Researcher: The target is a HIT domain-containing protein from leotiomyceta.

Target sequence: MPLSRGHLLLCPRRHAPKLSDVSPAEARELGYCLRVLSSALSRATGVDDWNVVQNNGAAAAQVVPHMHFHVIPRPEIRAQGRWSEKFTMFGRGQRSDLDAEDGEQLAERVRREVVGVLRELGEDRVRVKL

Starting binder: MTDEELDEYFPEIKELLKEIFSSEAASEDGEELRRNFEVYLIIRGQVFRLRFEDGGLVVSRVTEEERRAAR

This is the structural model for those sequences.
Amino acid sequence: MPLSRGHLLLCPRRHAPKLSDVSPAEARELGYCLRVLSSALSRATGVDDWNVVQNNGAAAAQVVPHMHFHVIPRPEIRAQGRWSEKFTMFGRGQRSDLDAEDGEQLAERVRREVVGVLRELGEDRVRVKL
Amino acid sequence: MTDEELDEYFPEIKELLKEIFSSEAASEDGEELRRNFEVYLIIRGQVFRLRFEDGGLVVSRVTEEERRAAR
């Protein structure tokens, strides 16, 4: 798996080892948050394809026994197998301060996109006349 | 698979996830629940914590000191 630009993790703060251990209310709200965060991250990164992954149990590759969702942007380069090298090019010449500022800019853009997505979902649904 | 990728790139994230095991009790209110979810964003070797608050989102950086303590 290539290193993602903006790999996101979502989990409840209440300990729940697996997805089946969250409450129904938590499950519903986690799903909503996944919808919001996925859209926001996609807009912020400009990447239109992503994975949402959640593993339950060691045999399913869960390493930490607290359920968490991964949201992983998948930038596609038409040639398969090459884009992971581009994402790992940090090993060739990592920048110190500029990389920190770039990360802060992207994080702020994610924040803004979350606000925008929430507004669209609330405004669109509230304005629908029955 | 994806947990293994995290261990390669940001091993301290695994420890940060373990630290939230002691977090708060459940609620039945969706907006209250949302404010008590933990969101991390990993960008080019940096980690940001995102928190839902009052119809918005607050972003803060997880500092180098916090990351070193988590390793």

Modeller: Every structure and every verdict on binding here is computed, not measured.

Researcher: The first round changes the binder by p.Lys18Gly/p.Arg44Glu. Lys18, in the first helix, grazes target Val64; loop residue Arg44 has no steady contact. Tell me what this does to affinity.

Modeller: Predicted affinity is about unchanged, so the starting binder remains the working design. Gly18 makes no steady contact, while Glu44 forms a backbone hydrogen bond with target Ser4. Neither old side chain seems to contribute much.

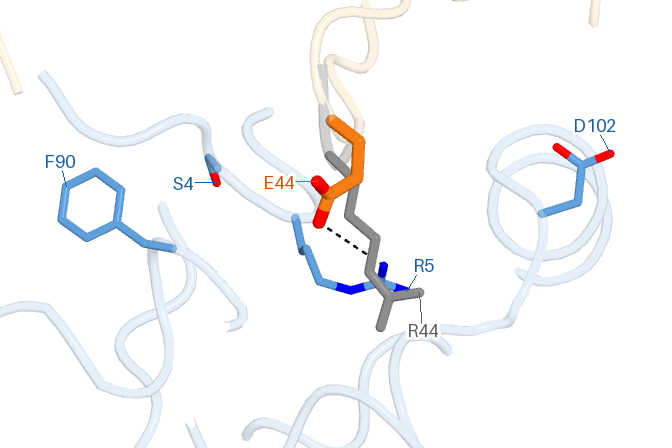
The p.Arg44Glu change near target Ser4 and Arg5, with the old side chain gray, the new one orange and target residues blue. In every panel, a dashed line is a polar contact in that particular model; a bond that most other predictions lack is treated as absent in the text.

Researcher: Assess whether p.Ile20Gly/p.Phe21Trp damages binding. At the first helix's end, both residues touch target His66, and Phe21 also meets His15.

Modeller: It doesn't; predicted binding improves, and both changes are kept. Gly20's backbone hydrogen-bonds to target Arg13, and Trp21 adds target Pro65 to the two histidines. The broader ring may cover this patch better, though either change could be responsible.

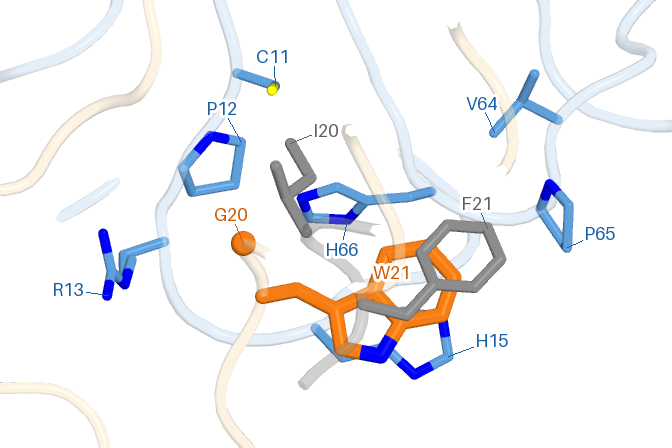
The p.Phe21Trp/p.Ile20Gly changes with target Arg13, His15, Pro65 and His66.

Researcher: Comment on whether p.Phe37Leu/p.Arg44Glu favours binding. Phe37, in the first strand, nestles among target Leu10, Pro12, Glu29, Leu30 and Cys33. Arg44 brushes target Ser4 and Asp99.

Modeller: It is predicted to disfavour binding, so both are dropped. Glu44 gains a salt bridge to target Arg5, but Leu37 loses target Glu29. Since Glu44 looked harmless earlier, I suspect leucine underfills this largely nonpolar pocket.

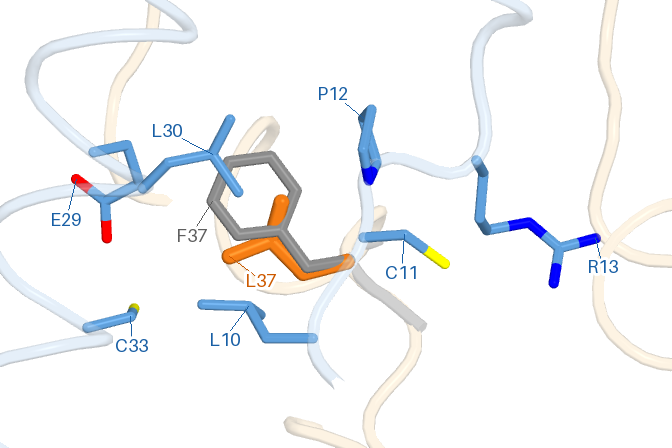
The p.Phe37Leu change with target Leu10, Pro12, Glu29, Leu30 and Cys33.

Researcher: Would p.Lys14Tyr/p.Ile42Leu compromise the hold? Lys14, in the first helix, touches target Val64. Ile42, in the first strand, pairs backbones with target His7 and touches Leu9.

Modeller: Unlikely; the modelled hold stays about the same, and neither is adopted. Tyr14 adds target Val63, and Leu42 keeps the pairing while also resting against target His7. Extra contact need not bring a gain.

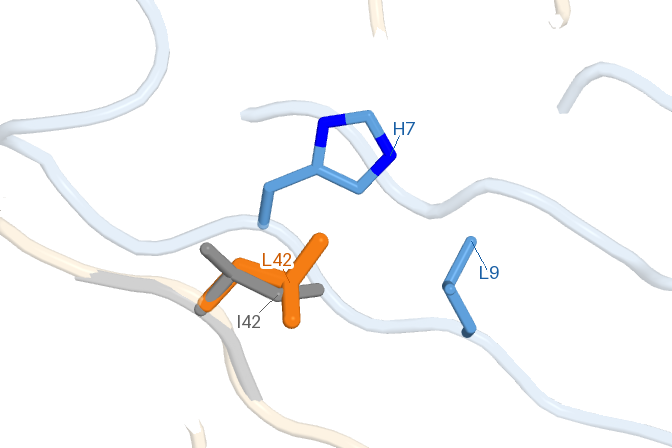
The p.Ile42Leu change with target His7 and Leu9.

Researcher: Is binding gained or reduced with p.Leu6Gln/p.Arg34Lys/p.Asn36Tyr? Leu6, in the first helix, touches target His7, Leu9 and His70. In the second helix, Arg34 lies along target Tyr32 and Cys33 and salt-bridges Glu29 and Glu123, while Asn36 grazes target Arg13.

Modeller: Greatly reduced in the prediction, so none is kept. Gln6 retains only target His70, Tyr36 pairs backbones with target Arg13, and Lys34 has no steady contact. Positive charge alone apparently cannot replace arginine, although the polar Gln6 may also cost nonpolar packing.

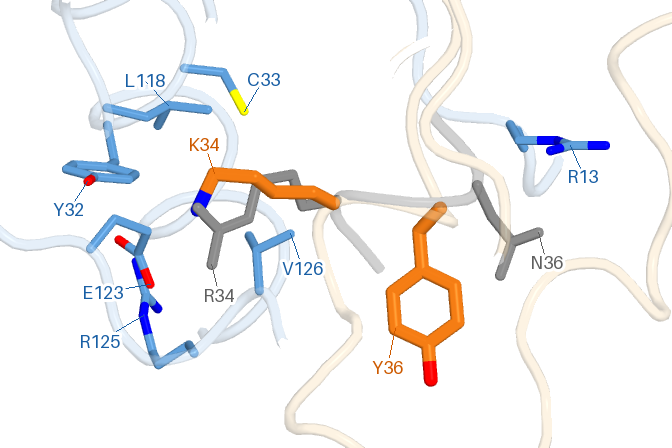
The p.Arg34Lys/p.Asn36Tyr changes with target Arg13, Tyr32, Cys33 and Glu123.

Researcher: What does p.Phe10Leu/p.Lys14Tyr/p.Val59Leu do to affinity? Phe10, in the first helix, lacks steady contact; Lys14 touches target Val64; Val59, in the third strand, touches target Arg111.

Modeller: It raises predicted affinity, and all three join the working design. The pose shifts: Leu10 settles against target Leu9, Val63, His68 and His70, Tyr14 covers target Val64, Pro65 and His66, and Leu59 adds target Ala107 and Glu108. Better nonpolar fit is plausible, but no single change can claim it.

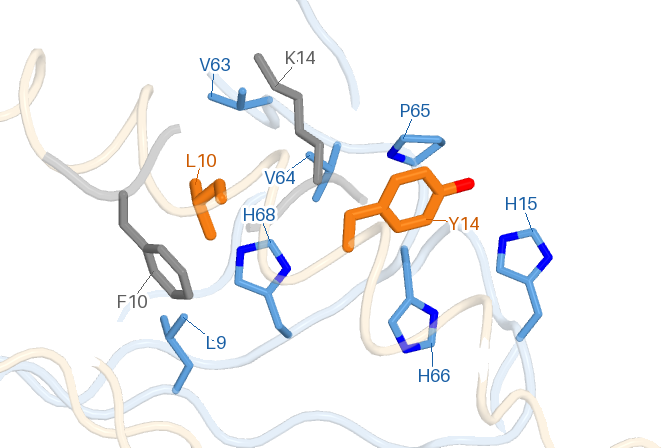
The p.Lys14Tyr/p.Phe10Leu changes with target Leu9, Val63, Val64, Pro65, His66 and His68.

Researcher: Does p.Arg34Ile/p.Ile43Val damage binding? Arg34 salt-bridges target Glu29, and Ile43, in the first strand, sits against target Gly103, Leu106 and Ala107.

Modeller: It does; predicted binding suffers, and the pair is discarded. Ile34 touches target Cys33 and Leu118 but cannot form a salt bridge, and the shorter Val43 loses target Ala107. Either loss could matter.

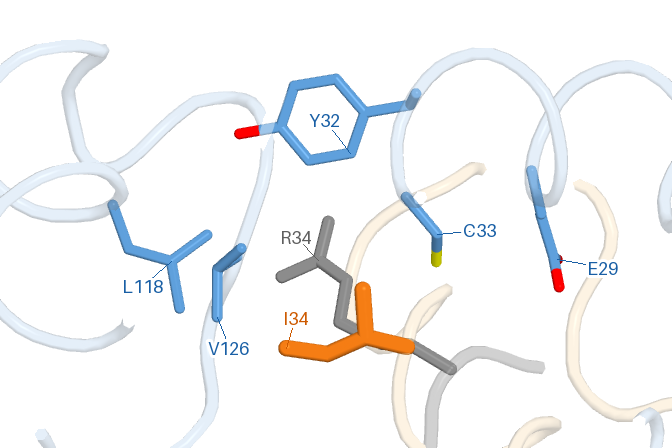
The p.Arg34Ile change with target Glu29, Tyr32, Cys33 and Leu118.

Researcher: Does p.Leu10His/p.Trp21Phe favour or disfavour binding? Leu10 occupies the patch around target Leu9 and Val63; Trp21 touches target Arg13, His15 and His66.

Modeller: It strongly disfavours modelled binding, so neither stays. His10 has no steady contact, and Phe21 loses target Arg13. A polar ring at 10 and a smaller ring at 21 may both weaken packing.

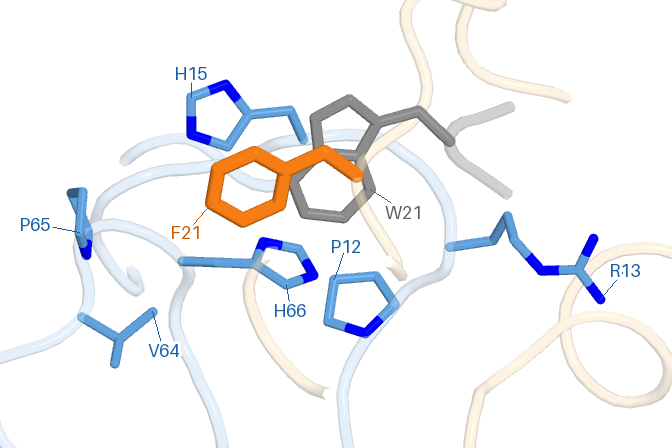
The p.Trp21Phe change with target Arg13, His15 and His66.

Researcher: Would p.Asn36Arg/p.Ile42Leu/p.Arg44Glu loosen the hold? Asn36 and Ile42 pair backbones with target Arg13 and His7 respectively, and Asn36 adds another hydrogen bond to that arginine. Arg44 touches target Ser4 and bonds to Asp99's backbone.

Modeller: Unlikely; the predicted hold is similar, and the working design stands. Arg36 and Leu42 preserve the backbone pairing, which may matter more than their side chains. Glu44 only skims target Arg5.

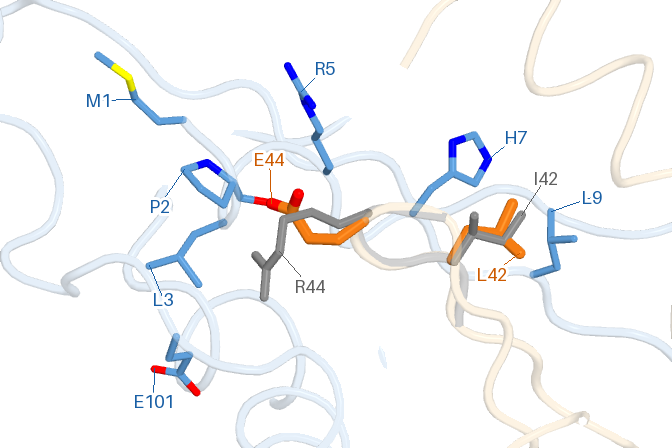
The p.Arg44Glu/p.Ile42Leu changes with target Arg5, His7 and Leu9.

Researcher: Is binding gained or reduced with p.Leu33Val/p.Phe48Gly? Leu33, in the second helix, touches target Ala25, Glu26 and Glu29. Phe48, in the second strand, covers target Gly103, Glu104 and Ala107.

Modeller: Sharply reduced, by prediction, and both are dropped. Val33 keeps the same partners, whereas Gly48 loses them all. Removing the ring probably uncovers that target helix, and glycine may also loosen the binder's strand.

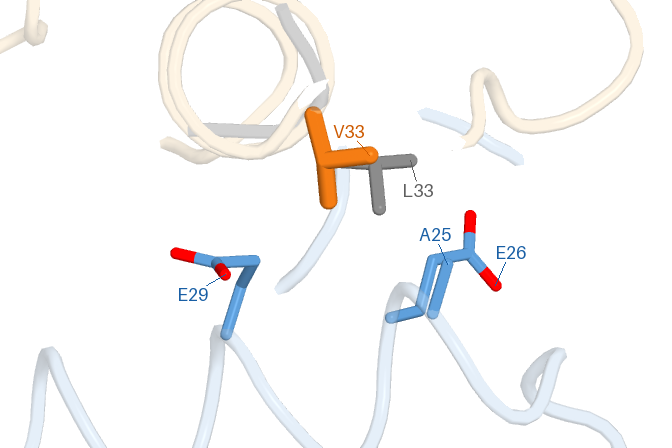
The p.Leu33Val change with target Ala25, Glu26 and Glu29.

Researcher: Tell me how p.Pro11Arg/p.Ala26Pro affects affinity. Pro11, in the first helix, grazes target Val64; loop residue Ala26 touches target Glu26.

Modeller: Predicted affinity rises, and both are carried forward. Arg11 leans on target Val63, while Pro26 adds target Arg14 and Ser23. Removing a helical proline and stiffening a loop could each help.

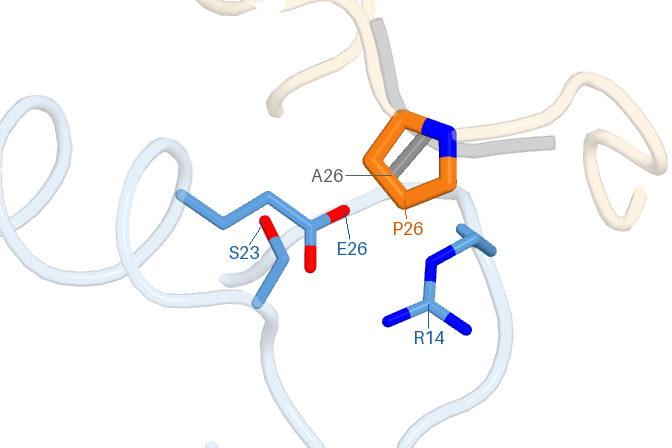
The p.Ala26Pro change with target Arg14, Ser23 and Glu26.

Researcher: Assess whether p.Leu33Val/p.Ile43Tyr harms binding. Leu33 still meets target Ala25, Glu26 and Glu29, and Ile43 meets target Gly103, Leu106 and Ala107.

Modeller: It doesn't; computed binding is stable, and the working design stays. Val33 keeps its partners, while Tyr43 trades target Ala107 for Ser4, Arg5 and Asp102. Valine's apparent tolerance points to p.Phe48Gly as the earlier problem.

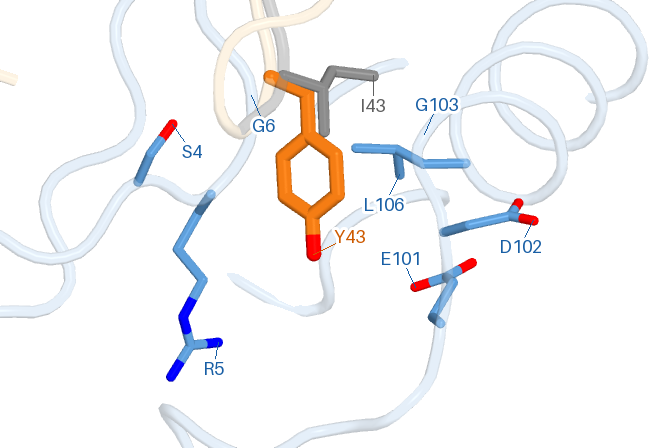
The p.Ile43Tyr change with target Ser4, Arg5, Asp102, Gly103 and Leu106.

Researcher: Comment on p.Glu28Arg/p.Arg34Asp. Loop residue Glu28 salt-bridges target Arg28, and Arg34 bridges target Glu29 and Glu123.

Modeller: It disfavours predicted binding and is set aside. Neither new residue holds a steady contact, probably because each now carries the same charge as its former partners.

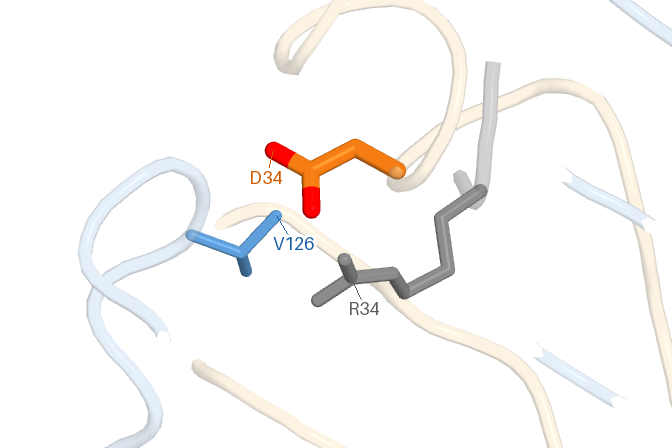
The p.Arg34Asp change near target Val126, with the old binder laid onto the new pose.

Researcher: Would p.Tyr14Ala/p.Glu28Ala compromise the hold? Tyr14 spans target Val64, Pro65 and His66, and Glu28 pairs with target Arg28.

Modeller: Yes, severely in the model, so neither is kept. Ala14 retains only target Val64, and Ala28 merely brushes target Ala25. Lost ring packing and the missing salt bridge may both contribute.

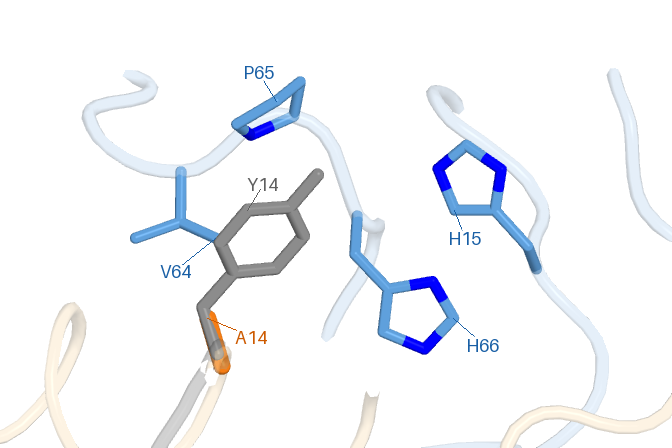
The p.Tyr14Ala change with target Val64, Pro65 and His66.

Researcher: Is binding gained or reduced with p.Tyr40Ser/p.Ile43Leu? Tyr40, in the first strand, touches and pairs backbones with target Leu9. Ile43 rests on target Gly103, Leu106 and Ala107.

Modeller: Reduced in the prediction, and both are dropped. Ser40 keeps both interactions, and Leu43 exchanges target Gly103 for Gly6. These contacts don't readily explain the decline, though serine would bury less surface.

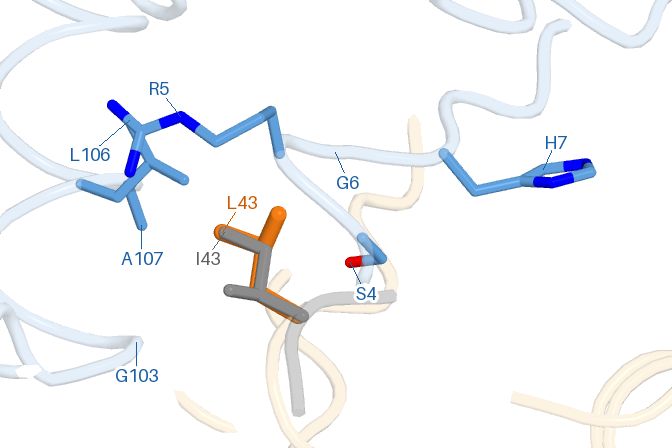
The p.Ile43Leu change with target Gly6, Gly103, Leu106 and Ala107.

Researcher: What does p.Asp3Glu/p.Arg44Glu do to affinity? Asp3, in the first helix, has no steady contact; Arg44 bonds to the backbone of target Leu98 and Glu101.

Modeller: It leaves predicted affinity about level, so nothing is adopted. Glu3 stays unengaged, and Glu44 salt-bridges target Arg5, perhaps swapping one polar interaction for a comparable one.

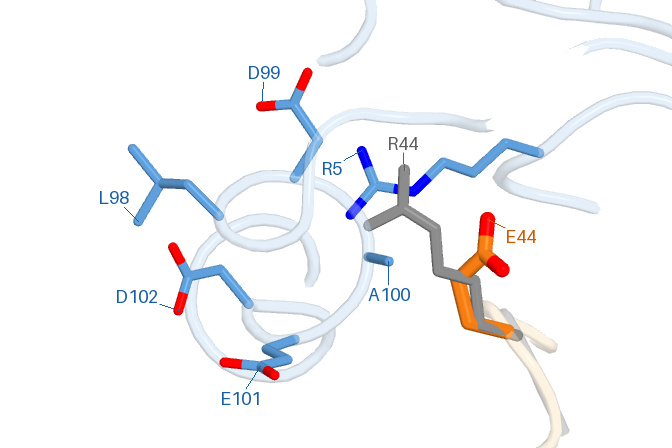
The p.Arg44Glu change with target Arg5, Leu98 and Glu101.

Researcher: Does p.Glu38Val/p.Ile42Leu/p.Ile43Tyr damage binding? In the first strand, Glu38 salt-bridges target Arg13 and pairs backbones with Cys11, Ile42 pairs with target His7, and Ile43 touches target Gly103, Leu106 and Ala107.

Modeller: No; modelled binding holds steady, as does the working design. Both backbone pairings survive, and Tyr43 reaches target Arg5 while leaving Ala107. The salt bridge lost with Val38 seems dispensable, or is offset by the other changes.

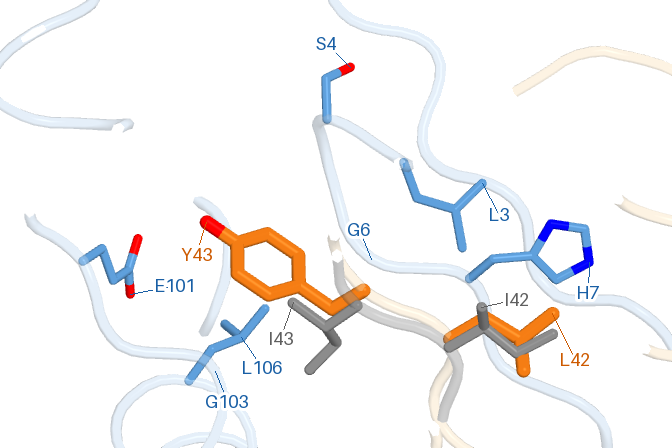
The p.Ile43Tyr/p.Ile42Leu changes with target His7, Gly103 and Leu106.

Researcher: Does p.Arg34Asn/p.Phe48Val favour or disfavour binding? Arg34 bridges target Glu29 and Glu123; Phe48 covers target Gly103, Glu104 and Ala107.

Modeller: It heavily disfavours predicted binding and is discarded. Asn34 just grazes target Lys129, and Val48 keeps only target Ala107. Both seem too short to replace the originals, and asparagine lacks the charge.

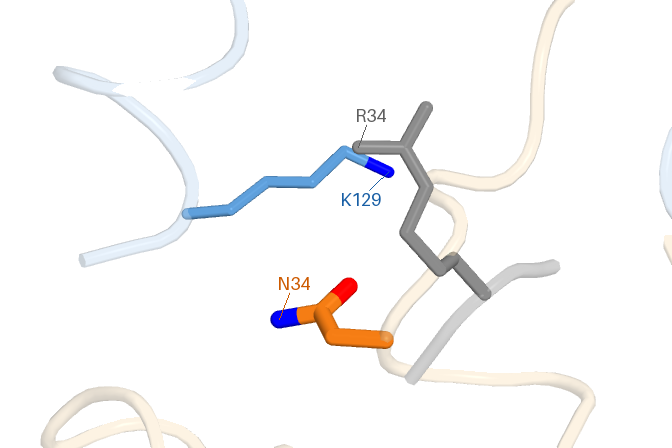
The p.Arg34Asn change near target Lys129, with the old binder laid onto the new pose.

Researcher: Would p.Arg11Tyr/p.Arg34Tyr compromise the hold? Arg11 touches target Val63; Arg34 lies along target Tyr32 and Cys33 and bridges Glu29 and Glu123.

Modeller: Yes, the prediction is weaker, and neither is kept. Tyr11 adds target Val64, and Tyr34 touches target Tyr32, Leu118 and Val126. That packing apparently cannot repay the lost salt bridges.

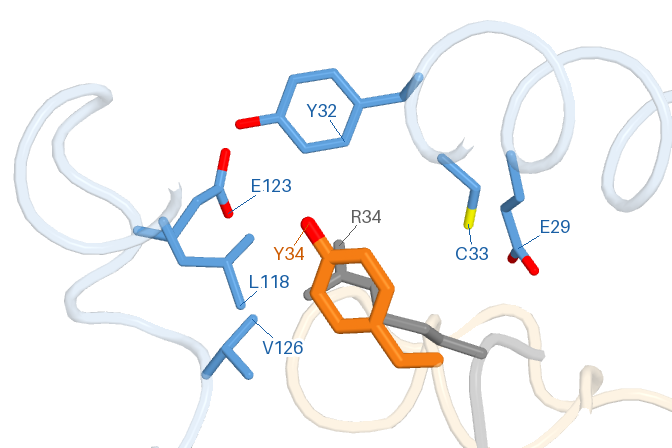
The p.Arg34Tyr change with target Glu29, Tyr32, Leu118, Glu123 and Val126.

Researcher: Which design is best overall?

Modeller: The one carrying p.Phe10Leu/p.Pro11Arg/p.Lys14Tyr/p.Ile20Gly/p.Phe21Trp/p.Ala26Pro/p.Val59Leu. It is predicted to bind far better than the starting binder, with a confidently modelled interface.

Final binder: MTDEELDEYLREIYELLKEGWSSEAPSEDGEELRRNFEVYLIIRGQVFRLRFEDGGLVLSRVTEEERRAAR

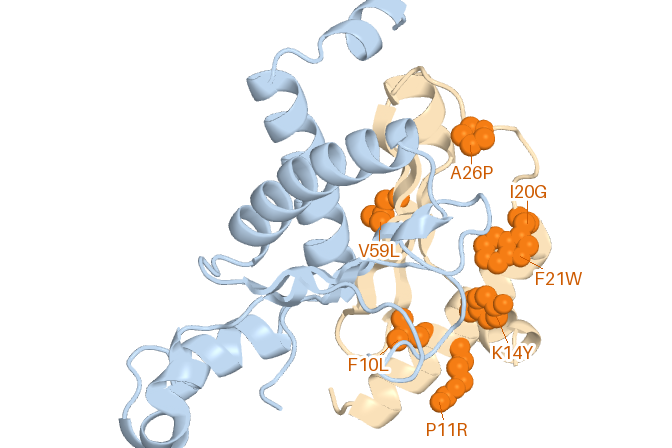
The final complex, with the target pale blue, the binder pale orange and side chains that differ from the start as orange spheres.

Researcher: What does this target want from a binder?

Modeller: The predictions favour a binder strand paired with the target's backbone from His7 to Arg13, flanked by well-fitted nonpolar side chains. Binder Phe37 fills the pocket by target Leu10 and Leu30, and binder Phe48 and Leu59 cover the helix around target Ala107. Binder Leu10, Tyr14 and Trp21 line the target's Val63 to His66 stretch, while binder Pro26 suits the loop facing target Ser23. The favoured charges are binder Arg34, against target Glu29 and Glu123, and binder Glu28, against target Arg28.

Binder positions 33, 38, 42 and 44 tolerate the alternatives tried, and 43 accepts tyrosine. The predictions argue against shrinking the aromatics at 14, 21, 37, 40 and 48, making 10 polar, or replacing Glu28 or Arg34, even with lysine at 34. Because changes always come in groups, each of these preferences remains an inference.